The target was the bacterial phosphocarrier protein HPr.

Target sequence: MKIVTGIVKANNGLTARLSTQIVAEANRFKSKCTIKVMDEEADLKSIMNVMALVVPTGNKFSIIIEGDDEEKAELAFNKLLPEIDLQ

Starting nanobody, numbered sequentially along the chain: EVQLVESGGGLVQPGGSLRLSCAASDYSFRSYVMGWYRQAPGKGREFVAAIAGNGITVYADSVKGRFTISRDNSKNTVYLQMNSLRAEDTAVYYCAAVHRGHIDSLYWGQGTQVTVSS

A model of the two together, with the target as the first chain:
């Protein structure tokens, strides 16, 4: 199990556009990917569920990764998140 | 919970157009992200398009420029305008919904068949 933490630095929070980028990254891996915000969880491979999250600017979130390729997925998210102002 | 009923599917020739509709039940429609998925025979369910309550849209690359998702919050209805249809668009199209901020389940309609054939 790997956990990647992030903070929404993007001006308009976790927007639909940013959600699309995170979901696309998650779908590159076989590992289960779950996003957690406060007490809510969503399948990070489901674009509609991630679009439904409410994550304002300044809020923290966690990505929980479980599977055979979890180390590769962890590296990918740690590279992506700062590039899109989510870390 | 929300109930979803799709309509507007049918048989259409390549290059043609169809407009799908999905009527949602009496719950707070504005609080839902609404969307469309499709499933061709023998394949998995594929994302097509989604629209948030504030009107922001997302499209799969395969349909961008040809399909337009829209919503009418006064009628609790989401639409998918499908233009320039191709044989590869043949599938059962499912309306989908998830409540903003309460994302424990994705709700599905029964599906409507779209067939693109000469």
């Amino acid at each position: 199990m790997k956990i990647v933490t992030g903070i929404v630095k993007a001006n308009n929070g976790l927007t639909a556009r940013l959600s699309t980028q995170i979901v696309a990254e998650a779908n590159r891996f076989k590992s289960k990917c779950t996003i957690k915000v406060m007490d809510e969880e969503a399948d990070l491979k489901s674009i509609m569920n991630v679009m439904a999250l409410v994550v304002p600017t300044g809020n923290k979130f966690s990505i929980i990764i479980e599977g055979d390729d979890e180390e590769k997925a962890e590296l990918a998210f740690n590279k992506l998140l700062p590039e899109i102002d989510l870390q | 919970e929300v109930q979803l009923v799709e309509s507007g599917g049918g048989l259409v020739q390549p290059g043609g157009s169809l407009r799908l509709s999905c009527a949602a039940s009496d719950y707070s429609f504005r609080s839902y992200v609404m969307g469309w998925y499709r499933q061709a025979p023998g394949k998995g369910r594929e994302f097509v398009a989604a629209i948030a309550g504030n009107g922001i849209t997302v499209y799969a690359d395969s349909v961008k420029g040809r399909f337009t998702i829209s919503r009418d919050n006064s009628k609790n209805t989401v639409y998918l305008q499908m233009n320039s249809l191709r044989a590869e668009d043949t599938a059962v199209y499912y309306c989908a919904a998830v409540h903003r901020g309460h994302i424990d389940s994705l709700y599905w309609g029964q599906g409507t068949q779209v067939t693109v054939s000469s």

Every structure and binding outcome described here was computed rather than measured.

The first candidate, Gly35→Phe, replaced a binder CDR1 glycine that grazed target Met48. Binding was examined, and the prediction was a large loss relative to the starting design. No reliable pose emerged, possibly because the ring filled space that the methionine needed.

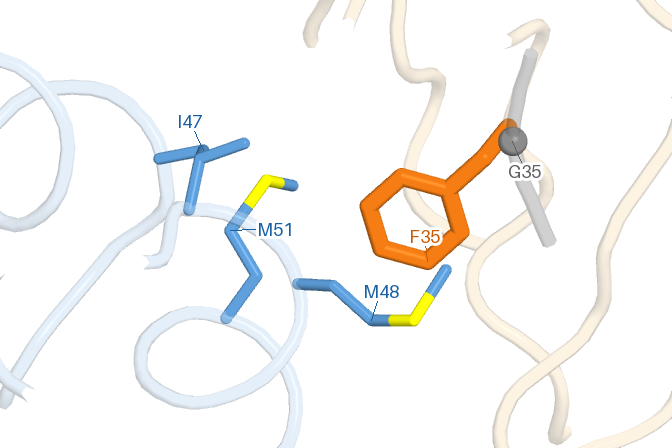
Gly35→Phe near target Ile47, Met48 and Met51, with the old residue gray, the new one orange and the target's residues blue. Throughout, dashed lines are the polar contacts of just the one model drawn; the discussion ignores those that don't recur across predictions.

Ser105→Arg altered a binder CDR3 residue that brushed target Asn49. When evaluated, it helped predicted binding, and the candidate became the incumbent. Arginine touched Asn49 just as lightly, so the contacts did not explain the gain.

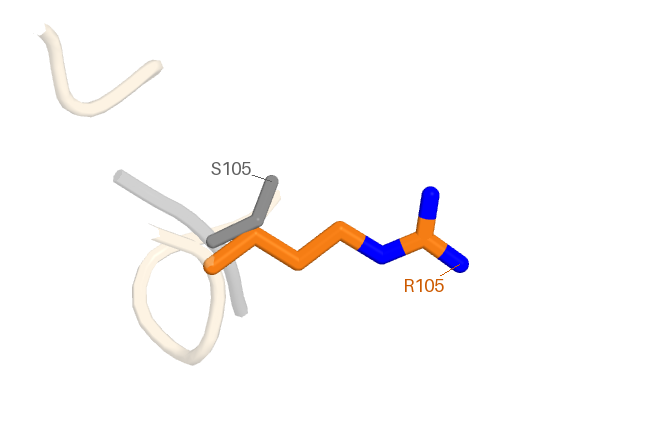
Ser105→Arg, with no target residue close enough to be drawn.

Binder Ile103, in CDR3, packed against target Glu40, Ala52 and Leu53 and made a backbone hydrogen bond to Asn49. Ile103→Arg was a predicted regression from the incumbent. Arginine kept those contacts and added a salt bridge to Glu40, which perhaps could not repay the cost of placing a long, charged side chain against a partly nonpolar patch.

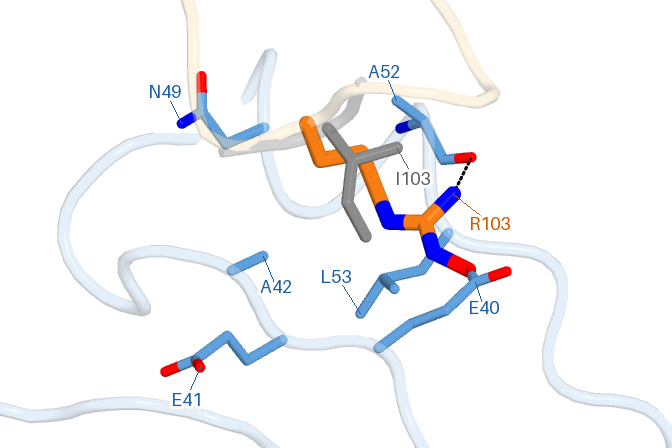
Ile103→Arg with target Glu40, Asn49, Ala52 and Leu53.

Arg100→Met removed the charge from a binder CDR3 residue resting on target Ala52. The computed result was parity with the incumbent, which stayed. Methionine made the same contact, suggesting that the charge contributed little.

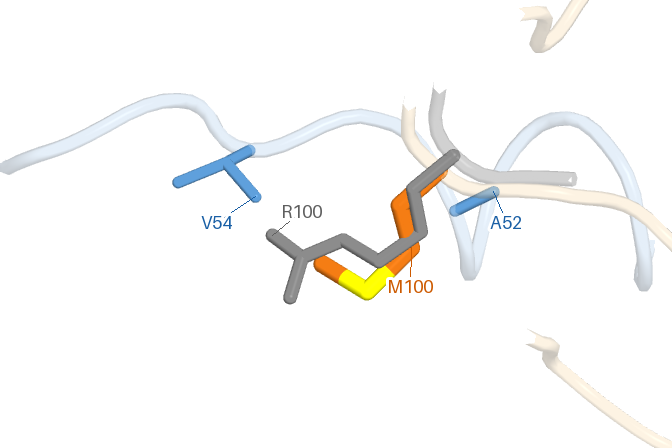
Arg100→Met beside target Ala52 and Val54.

Arg100→Lys offered target Ala52 a different positive side chain at the same binder position. It neither helped nor hurt predicted binding and was set aside. Lysine also lay against Ala52, probably because the aliphatic stretch common to all three residues sufficed.

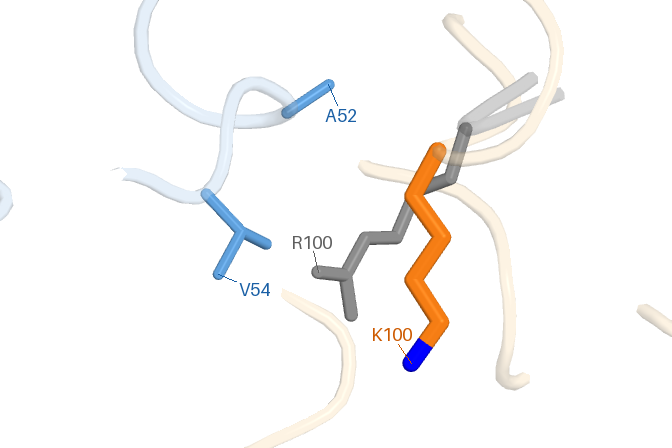
Arg100→Lys beside target Ala52 and Val54.

Gly35→Phe/Val58→Pro/Leu106→Met spanned all the binder's CDRs. Gly35 had grazed target Met48, Val58 had packed against Met51, and Leu106 had skimmed Ser46 and Asn49. The candidate was a large predicted regression, with no dependable pose. Phe35 had done as badly alone, so the other changes could not be judged.

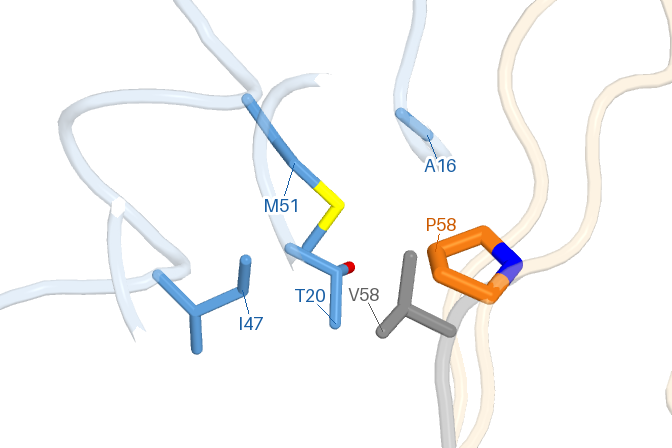
Val58→Pro near target Ala16, Thr20, Ile47 and Met51.

Ile56→Glu changed a binder CDR2 residue in faint contact with target Ala16 and Met51. The modelled result was a gain, making this the incumbent, with Arg105 retained. Glutamate packed against Ala16 and hydrogen-bonded to its backbone. A carboxylate can accept a bond from an exposed backbone amide, as isoleucine's side chain cannot, which plausibly explained the benefit.

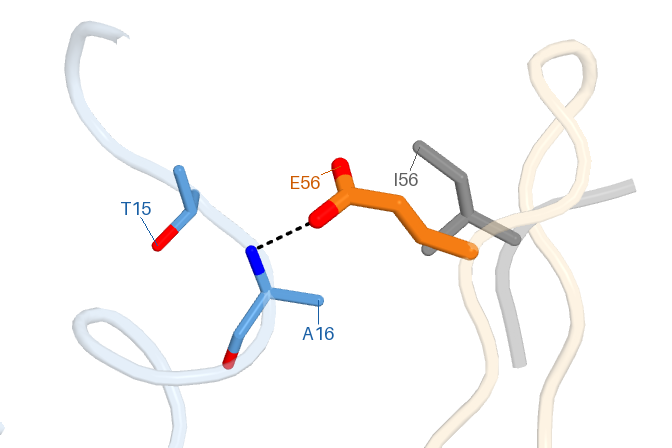
Ile56→Glu beside target Thr15 and Ala16.

Gly35→Ser/Glu56→Arg/Leu106→Arg replaced the binder's glycine near target Met48, its glutamate bonded to Ala16, and a leucine then lying against Met48. Together they badly hurt predicted binding and left no credible pose. Losing the hydrogen-bond acceptor and bringing polar groups toward the methionine were both plausible causes, but no change was isolated.

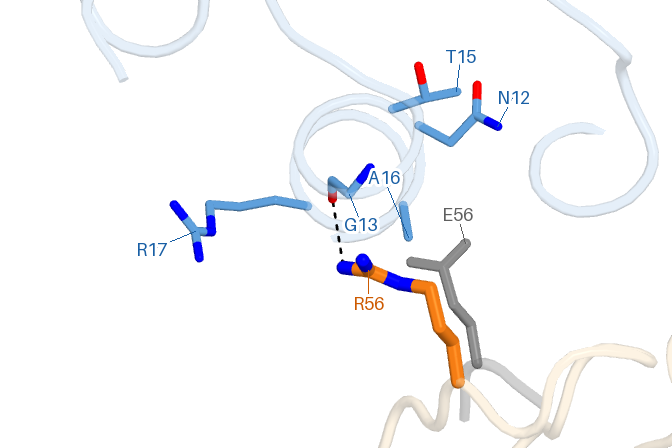
Glu56→Arg near target Thr15, Ala16 and Arg17.

Binder Asp104, in CDR3, made only glancing contact with target Glu41 and Asn49. Asp104→Ser showed no predicted difference from the incumbent and was not adopted at this point. Serine was equally peripheral, so removing a negative charge near Glu41 seemed to matter little.

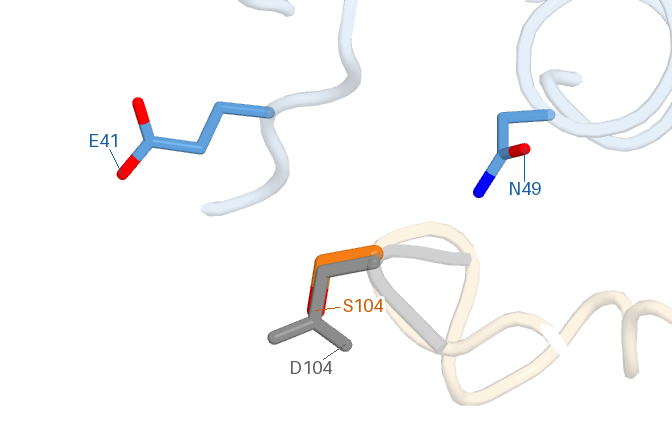
Asp104→Ser near target Glu41 and Asn49.

Ala97→Val/Val98→Asn/Arg105→Val reworked the binder's CDR3. Ala97 had brushed target Met48, Val98 had packed against Met48, Asn49 and Ala52, and Arg105 had brushed Asn49. The computed result was a loss relative to the incumbent. Asn98 hydrogen-bonded to the Met48 backbone and to Asn49, but kept packing only with Ala52. Val97 stayed marginal, Val105 had no lasting contact, and binder Glu56 picked up target Thr15. Trading nonpolar packing for polar bonds may have cost something, as may giving up the beneficial Arg105.

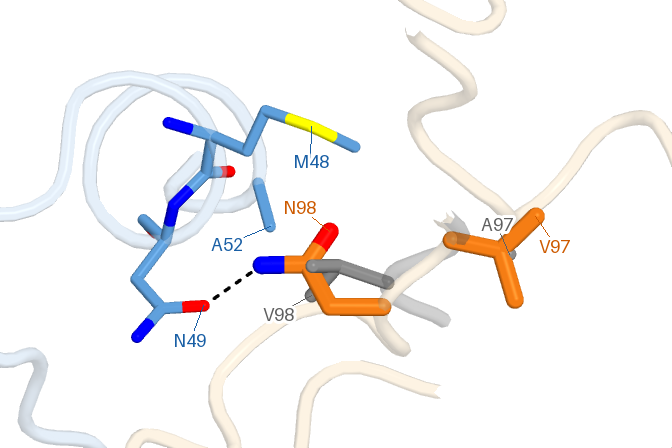
Val98→Asn and Ala97→Val with target Met48, Asn49 and Ala52.

The next candidate was Val33→Leu/Ala52→Gly/Ile103→Gly. Binder Val33, in CDR1, had packed against target Met48, Met51 and Ala52, while the binder's own Ala52, in CDR2, had grazed Met51. Ile103 had covered target Glu40, Glu41, Ala52 and Leu53. The combination hurt predicted binding severely. Leu33 lost target Ala52, Gly52 made no stable contact, Gly103 kept only its backbone bond to Asn49, and binder Val98 stopped packing against Asn49. A new backbone bond from binder Gly101 to target Ala52 apparently could not replace so much packing.

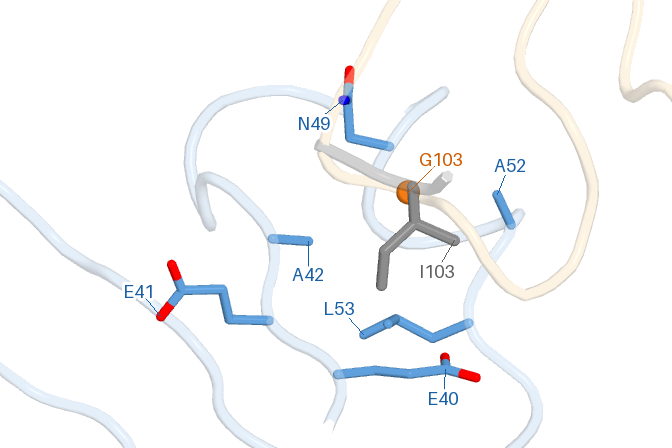
Ile103→Gly with target Glu40, Glu41, Asn49, Ala52 and Leu53.

Ile51→Tyr/Ala96→Tyr/Ile103→Trp put aromatics into the binder where Ile51 had skimmed target Met51, Ala96 had packed against Met48, and Ile103 had covered the patch around Leu53. This was a large predicted regression from the incumbent. Tyr51 made no lasting contact, while Tyr96 kept Met48 and both packed against and hydrogen-bonded to Asn49. Trp103 lay against Glu40 and Glu41 with a backbone bond to Glu40, abandoning target Ala52, Leu53 and Asn49. Binder Tyr37, Phe47 and Gly101 gained contacts, but Val98 and Leu106 lost some. The added bulk appeared to rearrange the interface, though no single ring could be blamed.

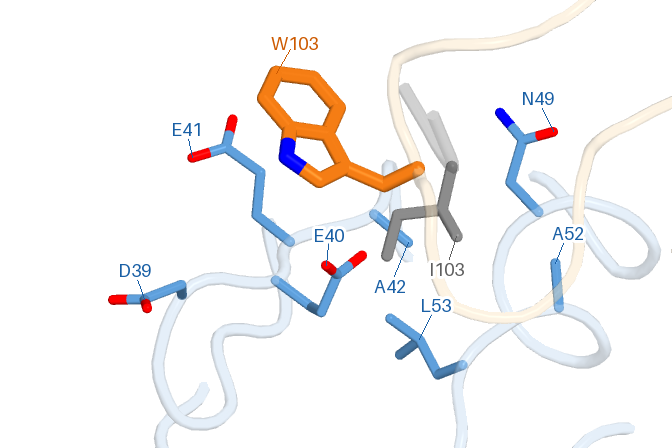
Ile103→Trp with target Glu40, Glu41, Asn49, Ala52 and Leu53.

Ile103→Tyr placed a ring alone where the binder's isoleucine met target Glu40, Glu41, Ala52 and Leu53. The prediction was a loss relative to the incumbent. Tyrosine kept the backbone bond to Asn49, added packing with Ala42 and Asn49, and hydrogen-bonded to the Glu41 backbone. However, it left target Ala52, and binder Val98 lost Asn49. As with arginine, a larger, more polar side chain seemed a poorer fit despite its extra interactions.

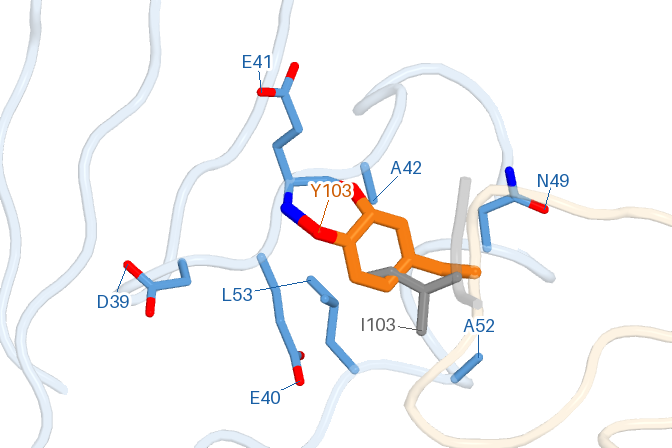
Ile103→Tyr with target Glu40, Glu41, Ala42, Asn49, Ala52 and Leu53.

Val33→Leu, now on its own, lengthened the binder residue that met target Met48, Met51 and Ala52. It hurt predicted binding greatly. Leucine retained both methionines but lost Ala52, and binder Ile103 lost target Glu41. Branching farther from the backbone probably suited this site poorly, and this change could have sufficed for the earlier loss that included it.

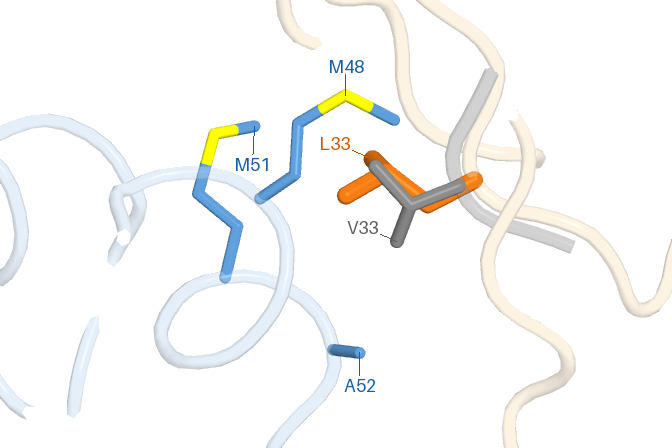
Val33→Leu against target Met48, Met51 and Ala52.

Binder Ala50, in CDR2, sat against target Met48 and Met51. Ala50→Arg was a steep predicted regression, and no trustworthy pose was found. A site that housed a methyl group against two methionines presumably had neither room nor a partner for a long, charged side chain.

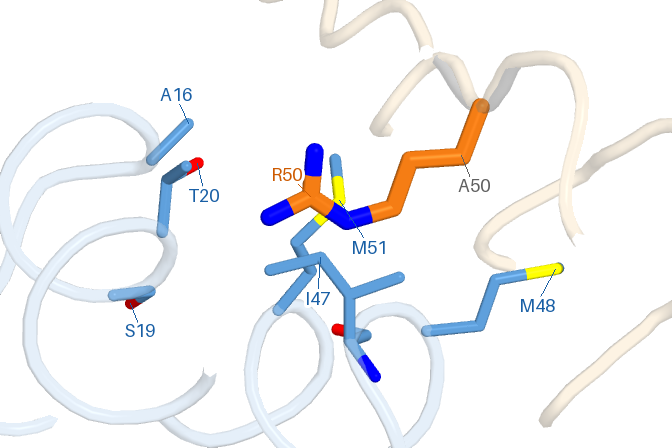
Ala50→Arg laid onto the earlier design's pose, near target Ile47, Met48 and Met51.

Gly101→Ser/Ile103→Pro/Asp104→Ser returned to the binder's CDR3. Gly101 had made no persistent contact, Ile103 had covered the Leu53 patch of the target, and Asp104 had brushed Glu41 and Asn49. The modelled result was a gain, and all three changes joined the incumbent. Pro103 preserved packing with target Glu40, Ala52 and Leu53 and the backbone bond to Asn49, though not the Glu41 contact. Ser101 grazed Glu40, Ser104 remained peripheral, and binder Leu106 no longer packed against Met48. Proline may have stiffened the loop while staying compact and nonpolar. Ser104 had been neutral alone, but the credit could not be assigned to any one change.

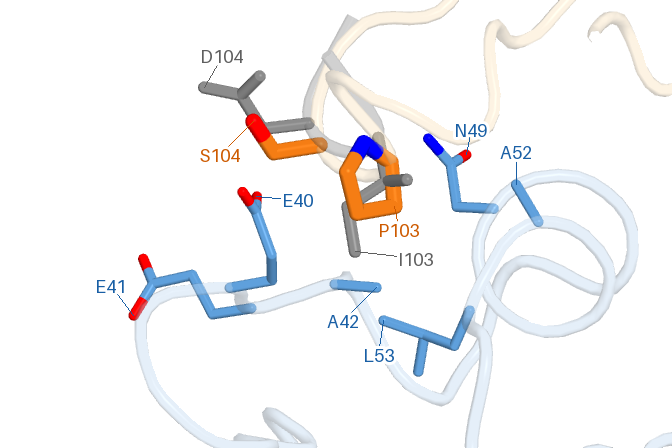
Ile103→Pro and Asp104→Ser with target Glu40, Glu41, Asn49, Ala52 and Leu53.

Val33→Ile/Ile51→Val/Arg100→Asn changed the binder's valine against target Met48, Met51 and Ala52, its isoleucine near Met51, and its arginine, by then resting on Val54. The set neither helped nor hurt predicted binding, so the incumbent stayed. Ile33 kept all of valine's partners, Val51 remained marginal, and Asn100 exchanged Val54 packing for a hydrogen bond to the target's Ala52 backbone. Isoleucine shares valine's beta branch, which may explain why it was tolerated in this combination when leucine had not been.

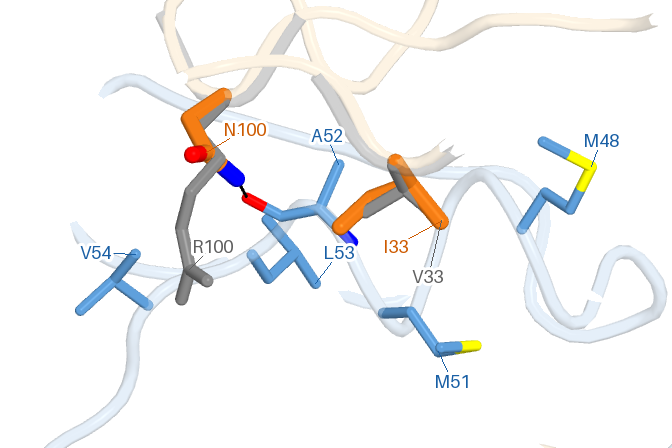
Val33→Ile and Arg100→Asn with target Met48, Met51, Ala52 and Val54.

The best design overall carried Ile56→Glu/Gly101→Ser/Ile103→Pro/Asp104→Ser/Ser105→Arg. It was predicted to bind far better than the start, with a confidently modelled interface.

Final sequence: EVQLVESGGGLVQPGGSLRLSCAASDYSFRSYVMGWYRQAPGKGREFVAAIAGNGETVYADSVKGRFTISRDNSKNTVYLQMNSLRAEDTAVYYCAAVHRSHPSRLYWGQGTQVTVSS

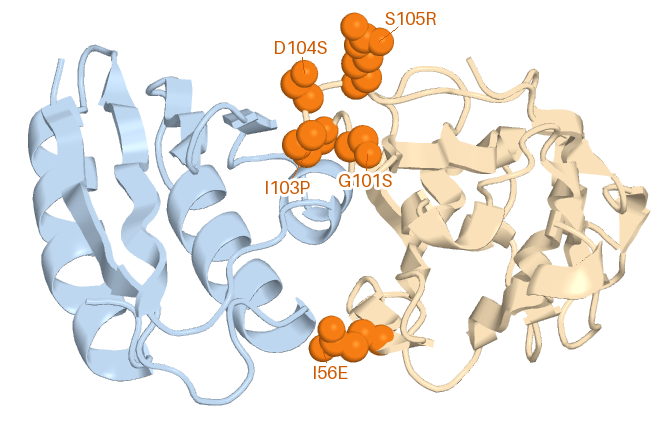
The final complex, with the target pale blue, the binder pale orange and side chains that differ from the start as orange spheres.

The predictions favored a close, nonpolar fit around target Ile47, Met48, Met51 and Ala52. Binder Val33, Ala50, Val58, Ala96 and Val98 supplied it, together with framework Tyr37 and Phe47. They favored a beta-branched residue at binder position 33, glycine at 35 and alanine at 50. At 103, they favored a compact nonpolar side chain, proline in the best design, covering target Ala52 and Leu53 while the backbone bonded to Asn49.

At the edges, the predictions favored binder Glu56 bonding to the target's Ala16 backbone, and Arg105 for reasons the contacts left unexplained. Binder positions 100 and 104 tolerated the substitutions tried. The changes to avoid were bulk or charge beside the target's methionines, leucine at binder position 33, and large residues at 103, where an added salt bridge or hydrogen bond still came with weaker predicted binding.